# Nanobody substitutions against ribonuclease P protein

The target is the ribonuclease P protein component from Proteinivorax.

Target sequence: MANFLPLKKDSEFRHIYKVGFSKATKHLVVYCIKNDDNNRLPRIGFVASKKIGNAVVRNRYRRLMKEALKTVNEFSGYDLIVLARPRIVKADFKTICKDVNFLLKRQNIFR

Starting nanobody, numbered sequentially along the chain: QVQLVESGGGLVQPGRSLRLSCAASGYTLEFDQTAWYRQAPGKQRELVASIAPDGIIVYADSVKGRFTISRDNGKNTVYLQMNSLKPEDTAVYYCNVPVGNYWGQGTQVTVSS

Predicted starting complex, target first:
Amino acid sequence: MANFLPLKKDSEFRHIYKVGFSKATKHLVVYCIKNDDNNRLPRIGFVASKKIGNAVVRNRYRRLMKEALKTVNEFSGYDLIVLARPRIVKADFKTICKDVNFLLKRQNIFR
Amino acid sequence: QVQLVESGGGLVQPGRSLRLSCAASGYTLEFDQTAWYRQAPGKQRELVASIAPDGIIVYADSVKGRFTISRDNGKNTVYLQMNSLKPEDTAVYYCNVPVGNYWGQGTQVTVSS
Repeated sequence: MANFLPLKKDSEFRHIYKVGFSKATKHLVVYCIKNDDNNRLPRIGFVASKKIGNAVVRNRYRRLMKEALKTVNEFSGYDLIVLARPRIVKADFKTICKDVNFLLKRQNIFR
Repeated sequence: QVQLVESGGGLVQPGRSLRLSCAASGYTLEFDQTAWYRQAPGKQRELVASIAPDGIIVYADSVKGRFTISRDNGKNTVYLQMNSLKPEDTAVYYCNVPVGNYWGQGTQVTVSS
């Protein structure tokens, strides 16, 4: 199961948005950048904007995306932003897991 | 069908301002990152500014402090306010949604005496 640490600083998010690659499903987007250090844990930001809902709803879907990412195969050498799209509120946890795994495969993050 | 339509370009003197607009149809801009790129004659297209759904903004170093990106979600429109324009800002400016690789047709900005 994947293990990772959080993105903390706004500058880390800006860097990924500036130079990172992205792919999406109808429920979520993954932005990624190579960090070139396979010996450290990936750093991940989970984002749900105000369009997703109130603070309670946003926290729920950030948590669901985080738990979904834990279910994928272990990976290294990348930092990610996982961003909810509004349709995520129509998805169950199984669907979110499938989407996360699919996008990581599409971006060649798994070996 | 997704369409991105840029407007607000033109010919202006150095030191003046312009405001570009990118209006979207068939796509809701606040769902994903939206960006402004520019391409000057003989040069590669370069990122000018971007705005993410969480409100995080990126600027190219060459435009920081002079340009401001913003989004009006009610109008489904992204803006680029360009102040203190320089001849080096002369380019075609493109609106872009990176996720879907959507591009507008561009609007020309020319900064010249």

All structures and binding outcomes here are computational predictions, and none has been measured.

## Step 1: Gln33Met and Pro53His

The binder's Gln33, in CDR1, packs and hydrogen-bonds with target Tyr17 and Tyr31, while Pro53, in CDR2, rests on target Leu83. The pair is predicted to weaken binding greatly. No reliable pose emerges, but methionine cannot reproduce glutamine's side-chain hydrogen bond to the Tyr17 backbone, which may contribute.

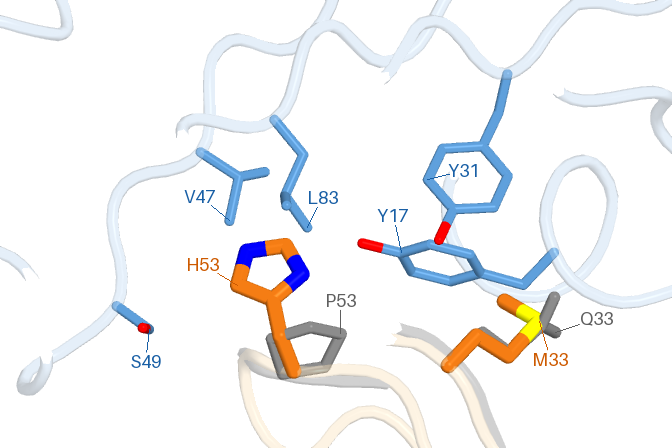
Gln33Met and Pro53His on the earlier pose near Tyr17, Tyr31 and Leu83, with old side chains gray, new ones orange and target residues blue. Here and below, any dashes link polar atoms that lie close in one sampled model; the discussion ignores those that don't recur across predictions.

## Step 2: Gln33Asp and Ile57Tyr

Gln33 again gives up its place against the target tyrosines, and CDR2's Ile57 only grazes target Arg14. This variant scores far below the start. Its placement is uncertain, though aspartate is shorter than glutamine and cannot donate the same hydrogen bond.

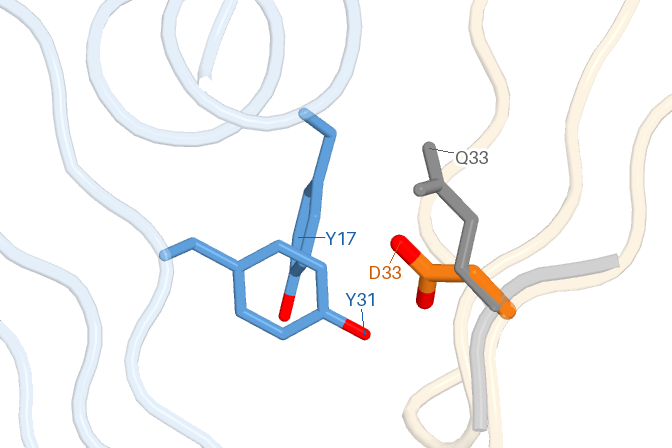
Gln33Asp on the earlier pose, beside target Tyr17 and Tyr31.

## Step 3: Pro98Ala and Val99Leu

In CDR3, Pro98 brushes target Ser22, and Val99 lies lightly against target Ser22, Ala24, Val29 and Tyr31. The modelled interaction gets much weaker. There is no dependable pose, and such faint original contacts do not explain the loss.

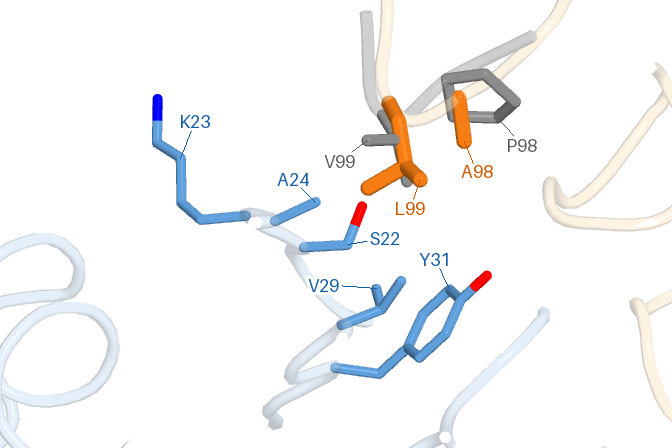
Pro98Ala and Val99Leu near target Ser22, Ala24, Val29 and Tyr31.

## Step 4: Phe31Met and Ile57Leu

CDR1's Phe31 packs against target Lys51 and Pro86, while Ile57 skims target Arg14. The result is a far better predicted binder and becomes the best design so far. Met31 keeps only the Pro86 contact, Leu57 still skims Arg14, and binder Tyr27 gains a hydrogen bond to target Arg85. Flexible methionine may let CDR1 settle better, but neither substitution is tested alone.

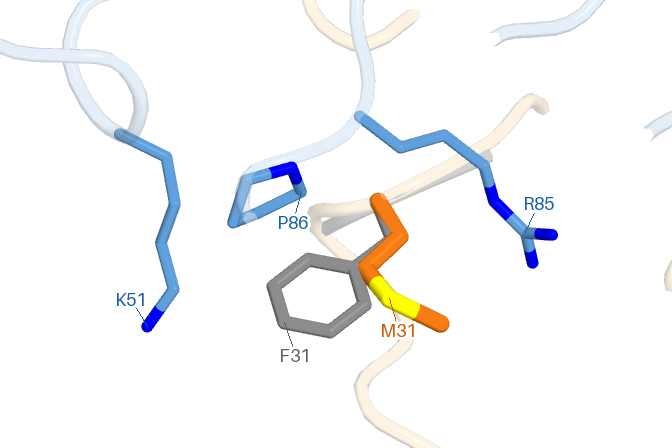
Phe31Met beside target Lys51, Arg85 and Pro86.

## Step 5: Asp32Tyr and Leu57Asn

CDR1's Asp32 forms a salt bridge with target Arg85, and Leu57 sits at the edge of target Arg14. The variant scores well below the best design so far. The nanobody docks differently, with Tyr32 on target Lys23 and Asn57 making no lasting contact. Removing the acid probably costs an anchor.

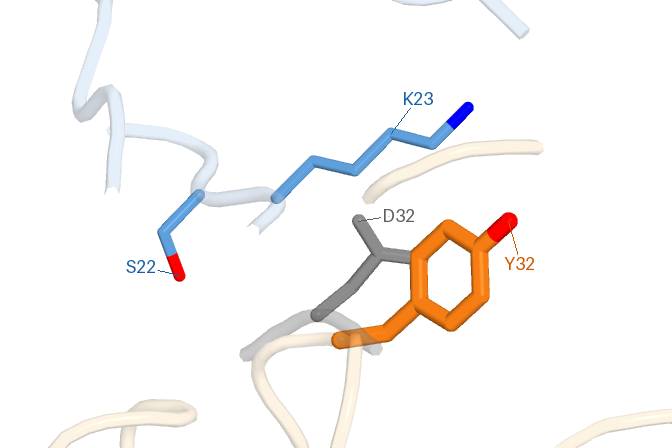
Asp32Tyr near target Ser22 and Lys23, with the old binder laid onto the new pose.

## Step 6: Gln33Tyr and Val99Met

Gln33 holds target Tyr17 and Tyr31, and Val99 now packs against target Val29. Replacing both is predicted to weaken binding sharply. The model finds no convincing pose; the larger side chains may crowd this part of the target.

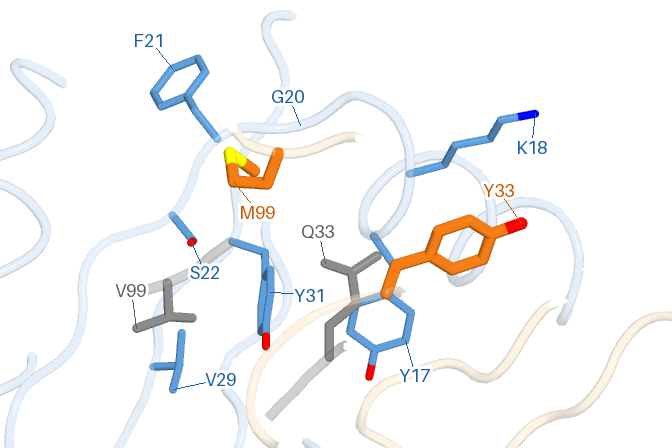
Gln33Tyr and Val99Met near target Tyr17, Val29 and Tyr31.

## Step 7: Met31Phe and Pro98Lys

Met31 leans on target Pro86, and Pro98 just reaches target Ser22. This is a much poorer predicted binder, with no trustworthy pose. Restoring phenylalanine may undo part of the earlier gain, but lysine also removes proline's rigidity and brings positive charge toward a basic target.

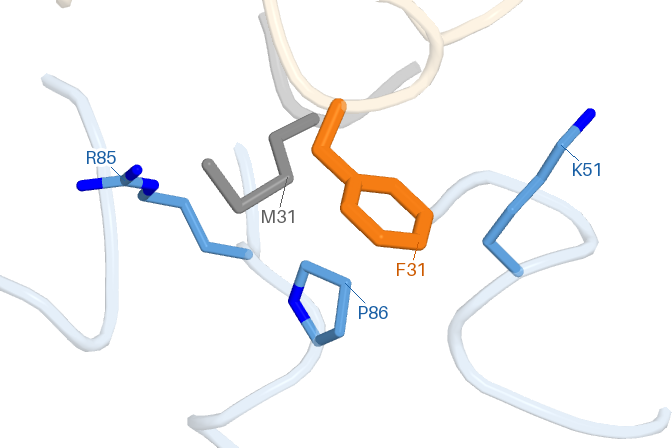
Met31Phe beside target Lys51, Arg85 and Pro86.

## Step 8: Met31Leu and Pro98Lys

The same residues, touching target Pro86 and Ser22, are replaced, now with leucine at 31. Again the modelled interaction gets far weaker. Leu31 packs on target Lys51 and Pro86, and Lys98 hydrogen-bonds to the target's Gly20 backbone. However, binder Tyr27 and Asp32 lose their bonds to target Arg85, and Gln33 its bond to target Tyr31, which probably outweighs those gains.

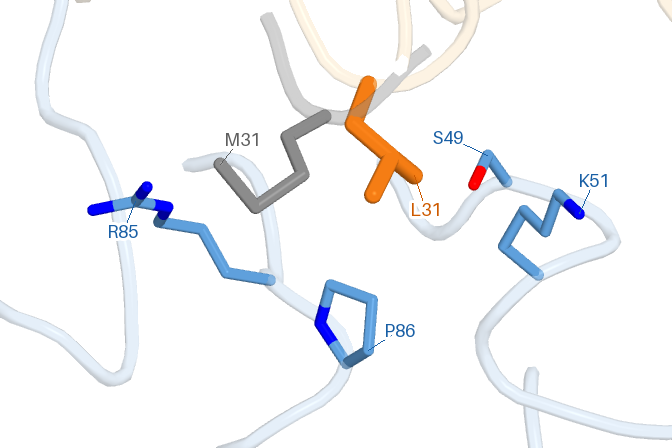
Met31Leu near target Ser49, Lys51, Arg85 and Pro86.

## Step 9: Asp32Lys and Ile56Gln

Asp32 pairs with target Arg85, while CDR2's Ile56 packs against Phe13, Arg14 and Tyr17 on a target helix. The variant scores far below the best design so far. The pose shifts: Lys32 hydrogen-bonds to target Ser22, Gln56 bonds to Arg14 but leaves the aromatic rings, and binder Glu30 loses its salt bridge to target Lys51. The new bonds seem a poor exchange for charge pairing and hydrophobic packing.

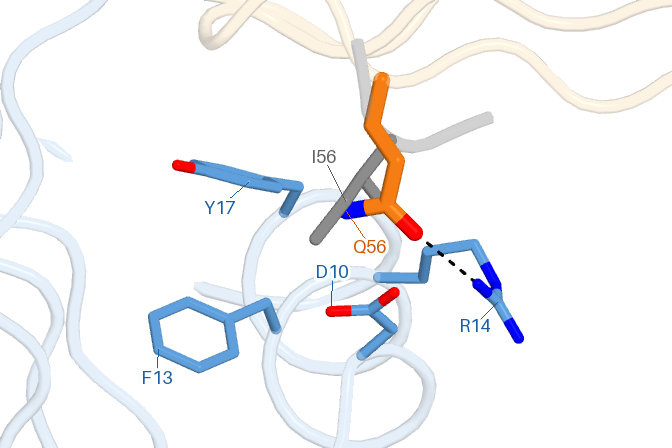
Ile56Gln beside target Asp10, Phe13, Arg14 and Tyr17.

## Step 10: Gln33Ser and Leu57Arg

Gln33 spans target Tyr17 and Tyr31, whereas Leu57 hardly meets target Arg14. Together the substitutions are predicted to weaken binding substantially. In a different pose, Ser33 hydrogen-bonds with target Ser22 and Arg57 finds no stable partner. Serine is probably too short to do glutamine's job.

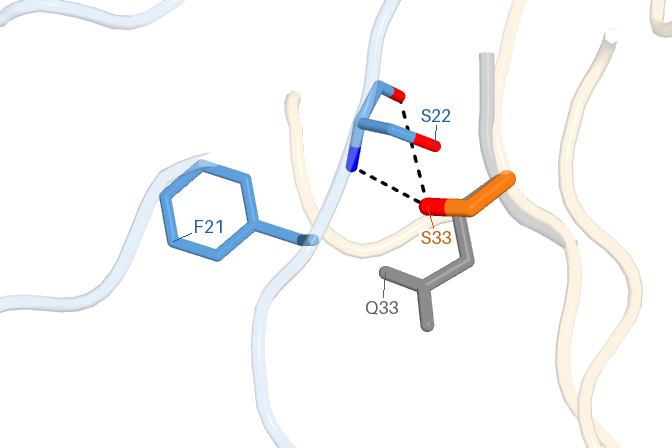
Gln33Ser near target Phe21 and Ser22, with the old binder laid onto the new pose.

## Step 11: Tyr27Asp and Val99Ser

CDR1's Tyr27 hydrogen-bonds to target Arg85, and Val99 rests on target Val29. The variant scores above the best design so far and takes its place. Asp27 forms a salt bridge with target Arg87. Ser99 keeps the Val29 contact and hydrogen-bonds to Arg85 and, through its backbone, target Ser22.

Binder Leu29 now packs on target Pro86 and Arg87, and Glu30's backbone bonds to Arg85, although Glu30 leaves target Lys51 and Met31 leaves Pro86. An acid and a small hydroxyl plausibly suit these arginines, but their contributions cannot be separated.

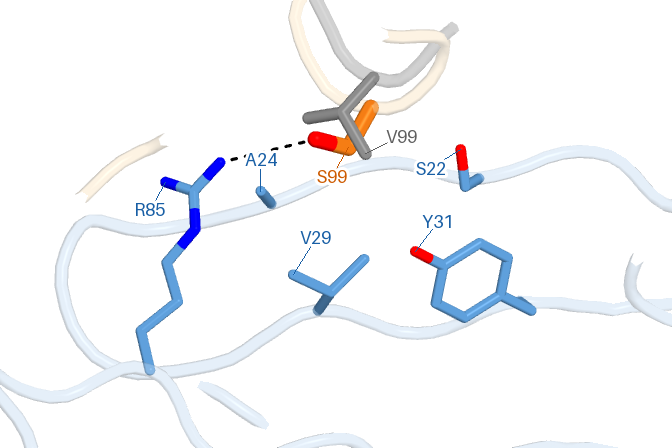
Val99Ser among target Ser22, Val29, Tyr31 and Arg85.

## Step 12: Tyr59Asn and Ser99Glu

CDR2's Tyr59 grazes target Lys18, and Ser99 links target Ser22, Val29 and Arg85. The modelled interaction becomes much weaker. Asn59 still grazes Lys18, but Glu99 bonds to target Tyr31 instead, and Gln33 loses its hydrogen bonds to target Tyr17 and Tyr31. The longer side chain may disturb Gln33's site.

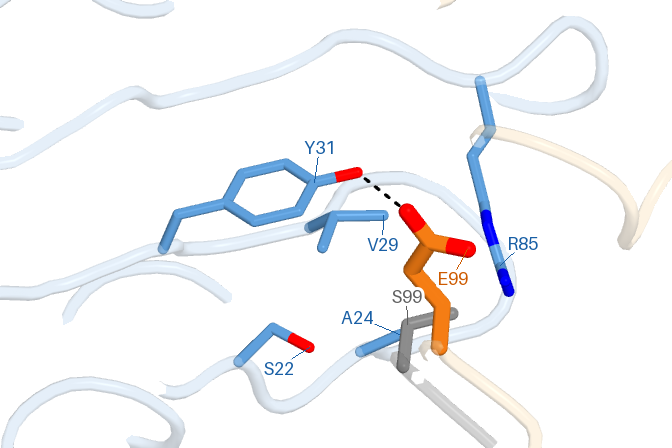
Ser99Glu among target Ser22, Val29, Tyr31 and Arg85.

## Step 13: Asp32Arg and Leu57Val

Asp32 now packs against target Val29 and Leu83 while pairing with Arg85, and Leu57's backbone bonds to target Arg14. The result is a far poorer predicted binder. The nanobody adopts another pose, Val57 loses steady contact, and Arg32 bonds to the target's Arg111 backbone while sitting near positively charged Lys23. Charge reversal likely makes the original site unfavorable.

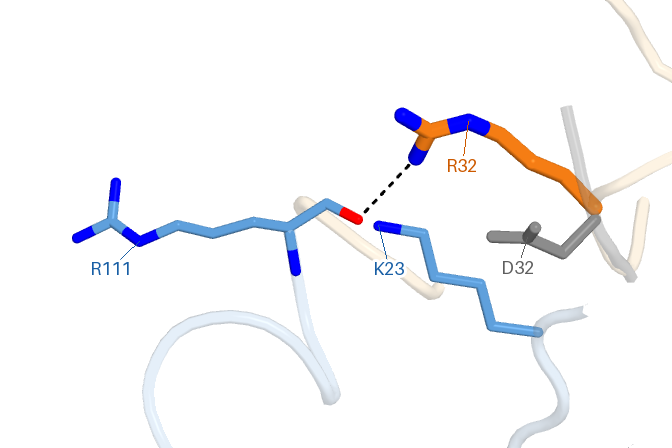
Asp32Arg near target Lys23 and Arg111, with the old binder laid onto the new pose.

## Step 14: Glu30Tyr and Val58Tyr

Glu30 packs on and backbone-bonds to target Arg85, while CDR2's Val58 lies against target Arg14 and Lys18. This variant falls far below the best design so far in predicted binding. Both tyrosines keep the packing, but Glu30's hydrogen bond disappears, as do Asp27's salt bridge and framework Leu47's contact with Lys18. The rings may displace their neighbors.

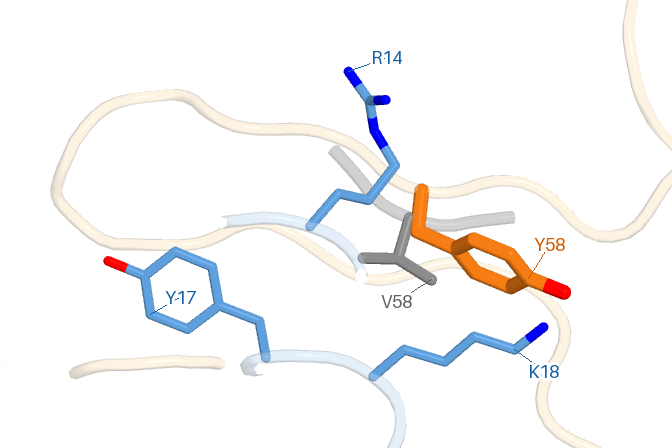
Val58Tyr beside target Arg14, Tyr17 and Lys18.

## Step 15: Glu30Gly and Ile56Leu

Glu30 lies along target Arg85, and Ile56 covers target Phe13, Arg14 and Tyr17. The pair is predicted to weaken binding considerably. Leu56 keeps those partners and adds target Asp10, but Gly30 makes no steady contact, and binder Asp27, Leu29 and Asp32 each lose interactions. Glycine may loosen CDR1.

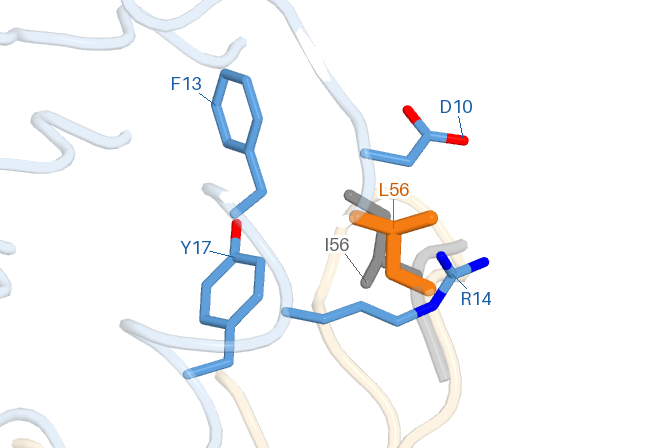
Ile56Leu beside target Asp10, Phe13, Arg14 and Tyr17.

## Step 16: Pro53Ile and Ile56Leu

Pro53 sits on target Leu83, and Ile56 on the target helix around Phe13. The modelled interaction gets far weaker. Ile53 adds target Ser49 and Leu56 trades target Arg14 for Asp10, while Gln33 loses its packing on target Tyr17 and its bond to Tyr31. A reshaped CDR2 may unseat Gln33.

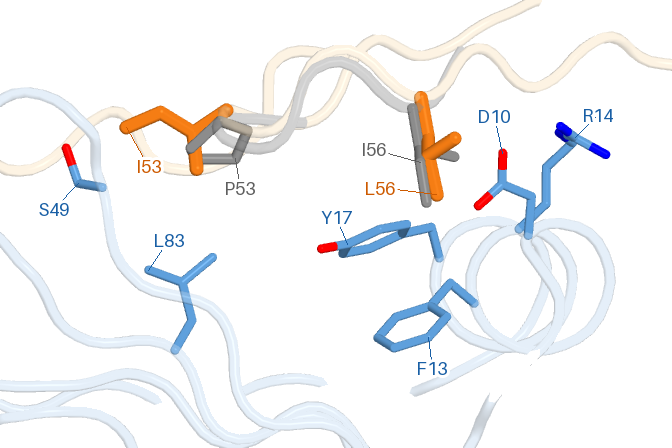
Pro53Ile and Ile56Leu near target Asp10, Phe13, Tyr17, Ser49 and Leu83.

## Step 17: Gln33Phe and Ser99Tyr

Gln33 hydrogen-bonds to target Tyr17 and Tyr31, and Ser99 to target Ser22 and Arg85. The variant scores far below the best design so far. Phe33 packs on the tyrosines and target Leu83, and Tyr99 on target Val29 and Arg85, but those hydrogen bonds and Asp27's salt bridge vanish. Aromatic packing apparently cannot replace them.

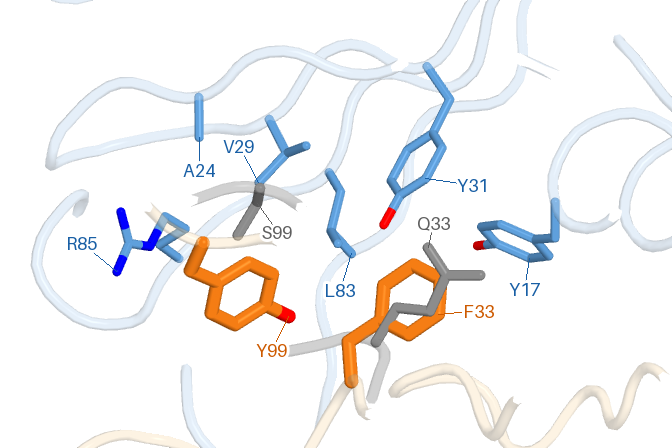
Gln33Phe and Ser99Tyr near target Tyr17, Val29, Tyr31 and Arg85, with the old binder laid onto the new pose.

## What the predictions favor

The best design overall comes from step 11 and carries Tyr27Asp, Phe31Met, Ile57Leu and Val99Ser. It is a far better predicted binder than the start, with a confidently modelled interface.

Final sequence: QVQLVESGGGLVQPGRSLRLSCAASGDTLEMDQTAWYRQAPGKQRELVASIAPDGILVYADSVKGRFTISRDNGKNTVYLQMNSLKPEDTAVYYCNVPSGNYWGQGTQVTVSS

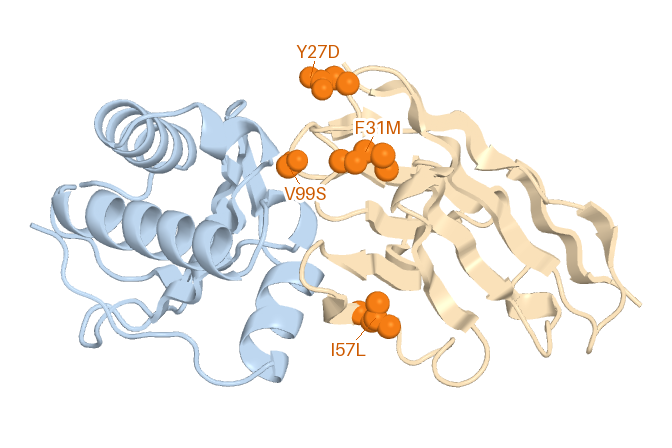
The final complex, with the target pale blue, the binder pale orange and side chains that differ from the start as orange spheres.

Because substitutions came in pairs, individual preferences remain inferences. The predictions favor acids at binder positions 27 and 32, facing target Arg87 and Arg85, with Leu29 and Glu30 packed alongside. They favor glutamine at 33 for hydrogen bonding and packing at target Tyr17 and Tyr31, and a small polar serine at 99. Met31 and Leu57 are worth keeping together, although their contacts do not explain their benefit.

In CDR2, the favored design places compact hydrophobic Ala52, Ile56 and Val58 against the target helix, Pro53 on target Leu83, and Asp54 in a hydrogen bond with target Tyr17. The models argue against replacing Gln33 or the prolines at 53 and 98, enlarging position 99, putting positive charge at 32, or gaining packing at the expense of established hydrogen bonds and salt bridges.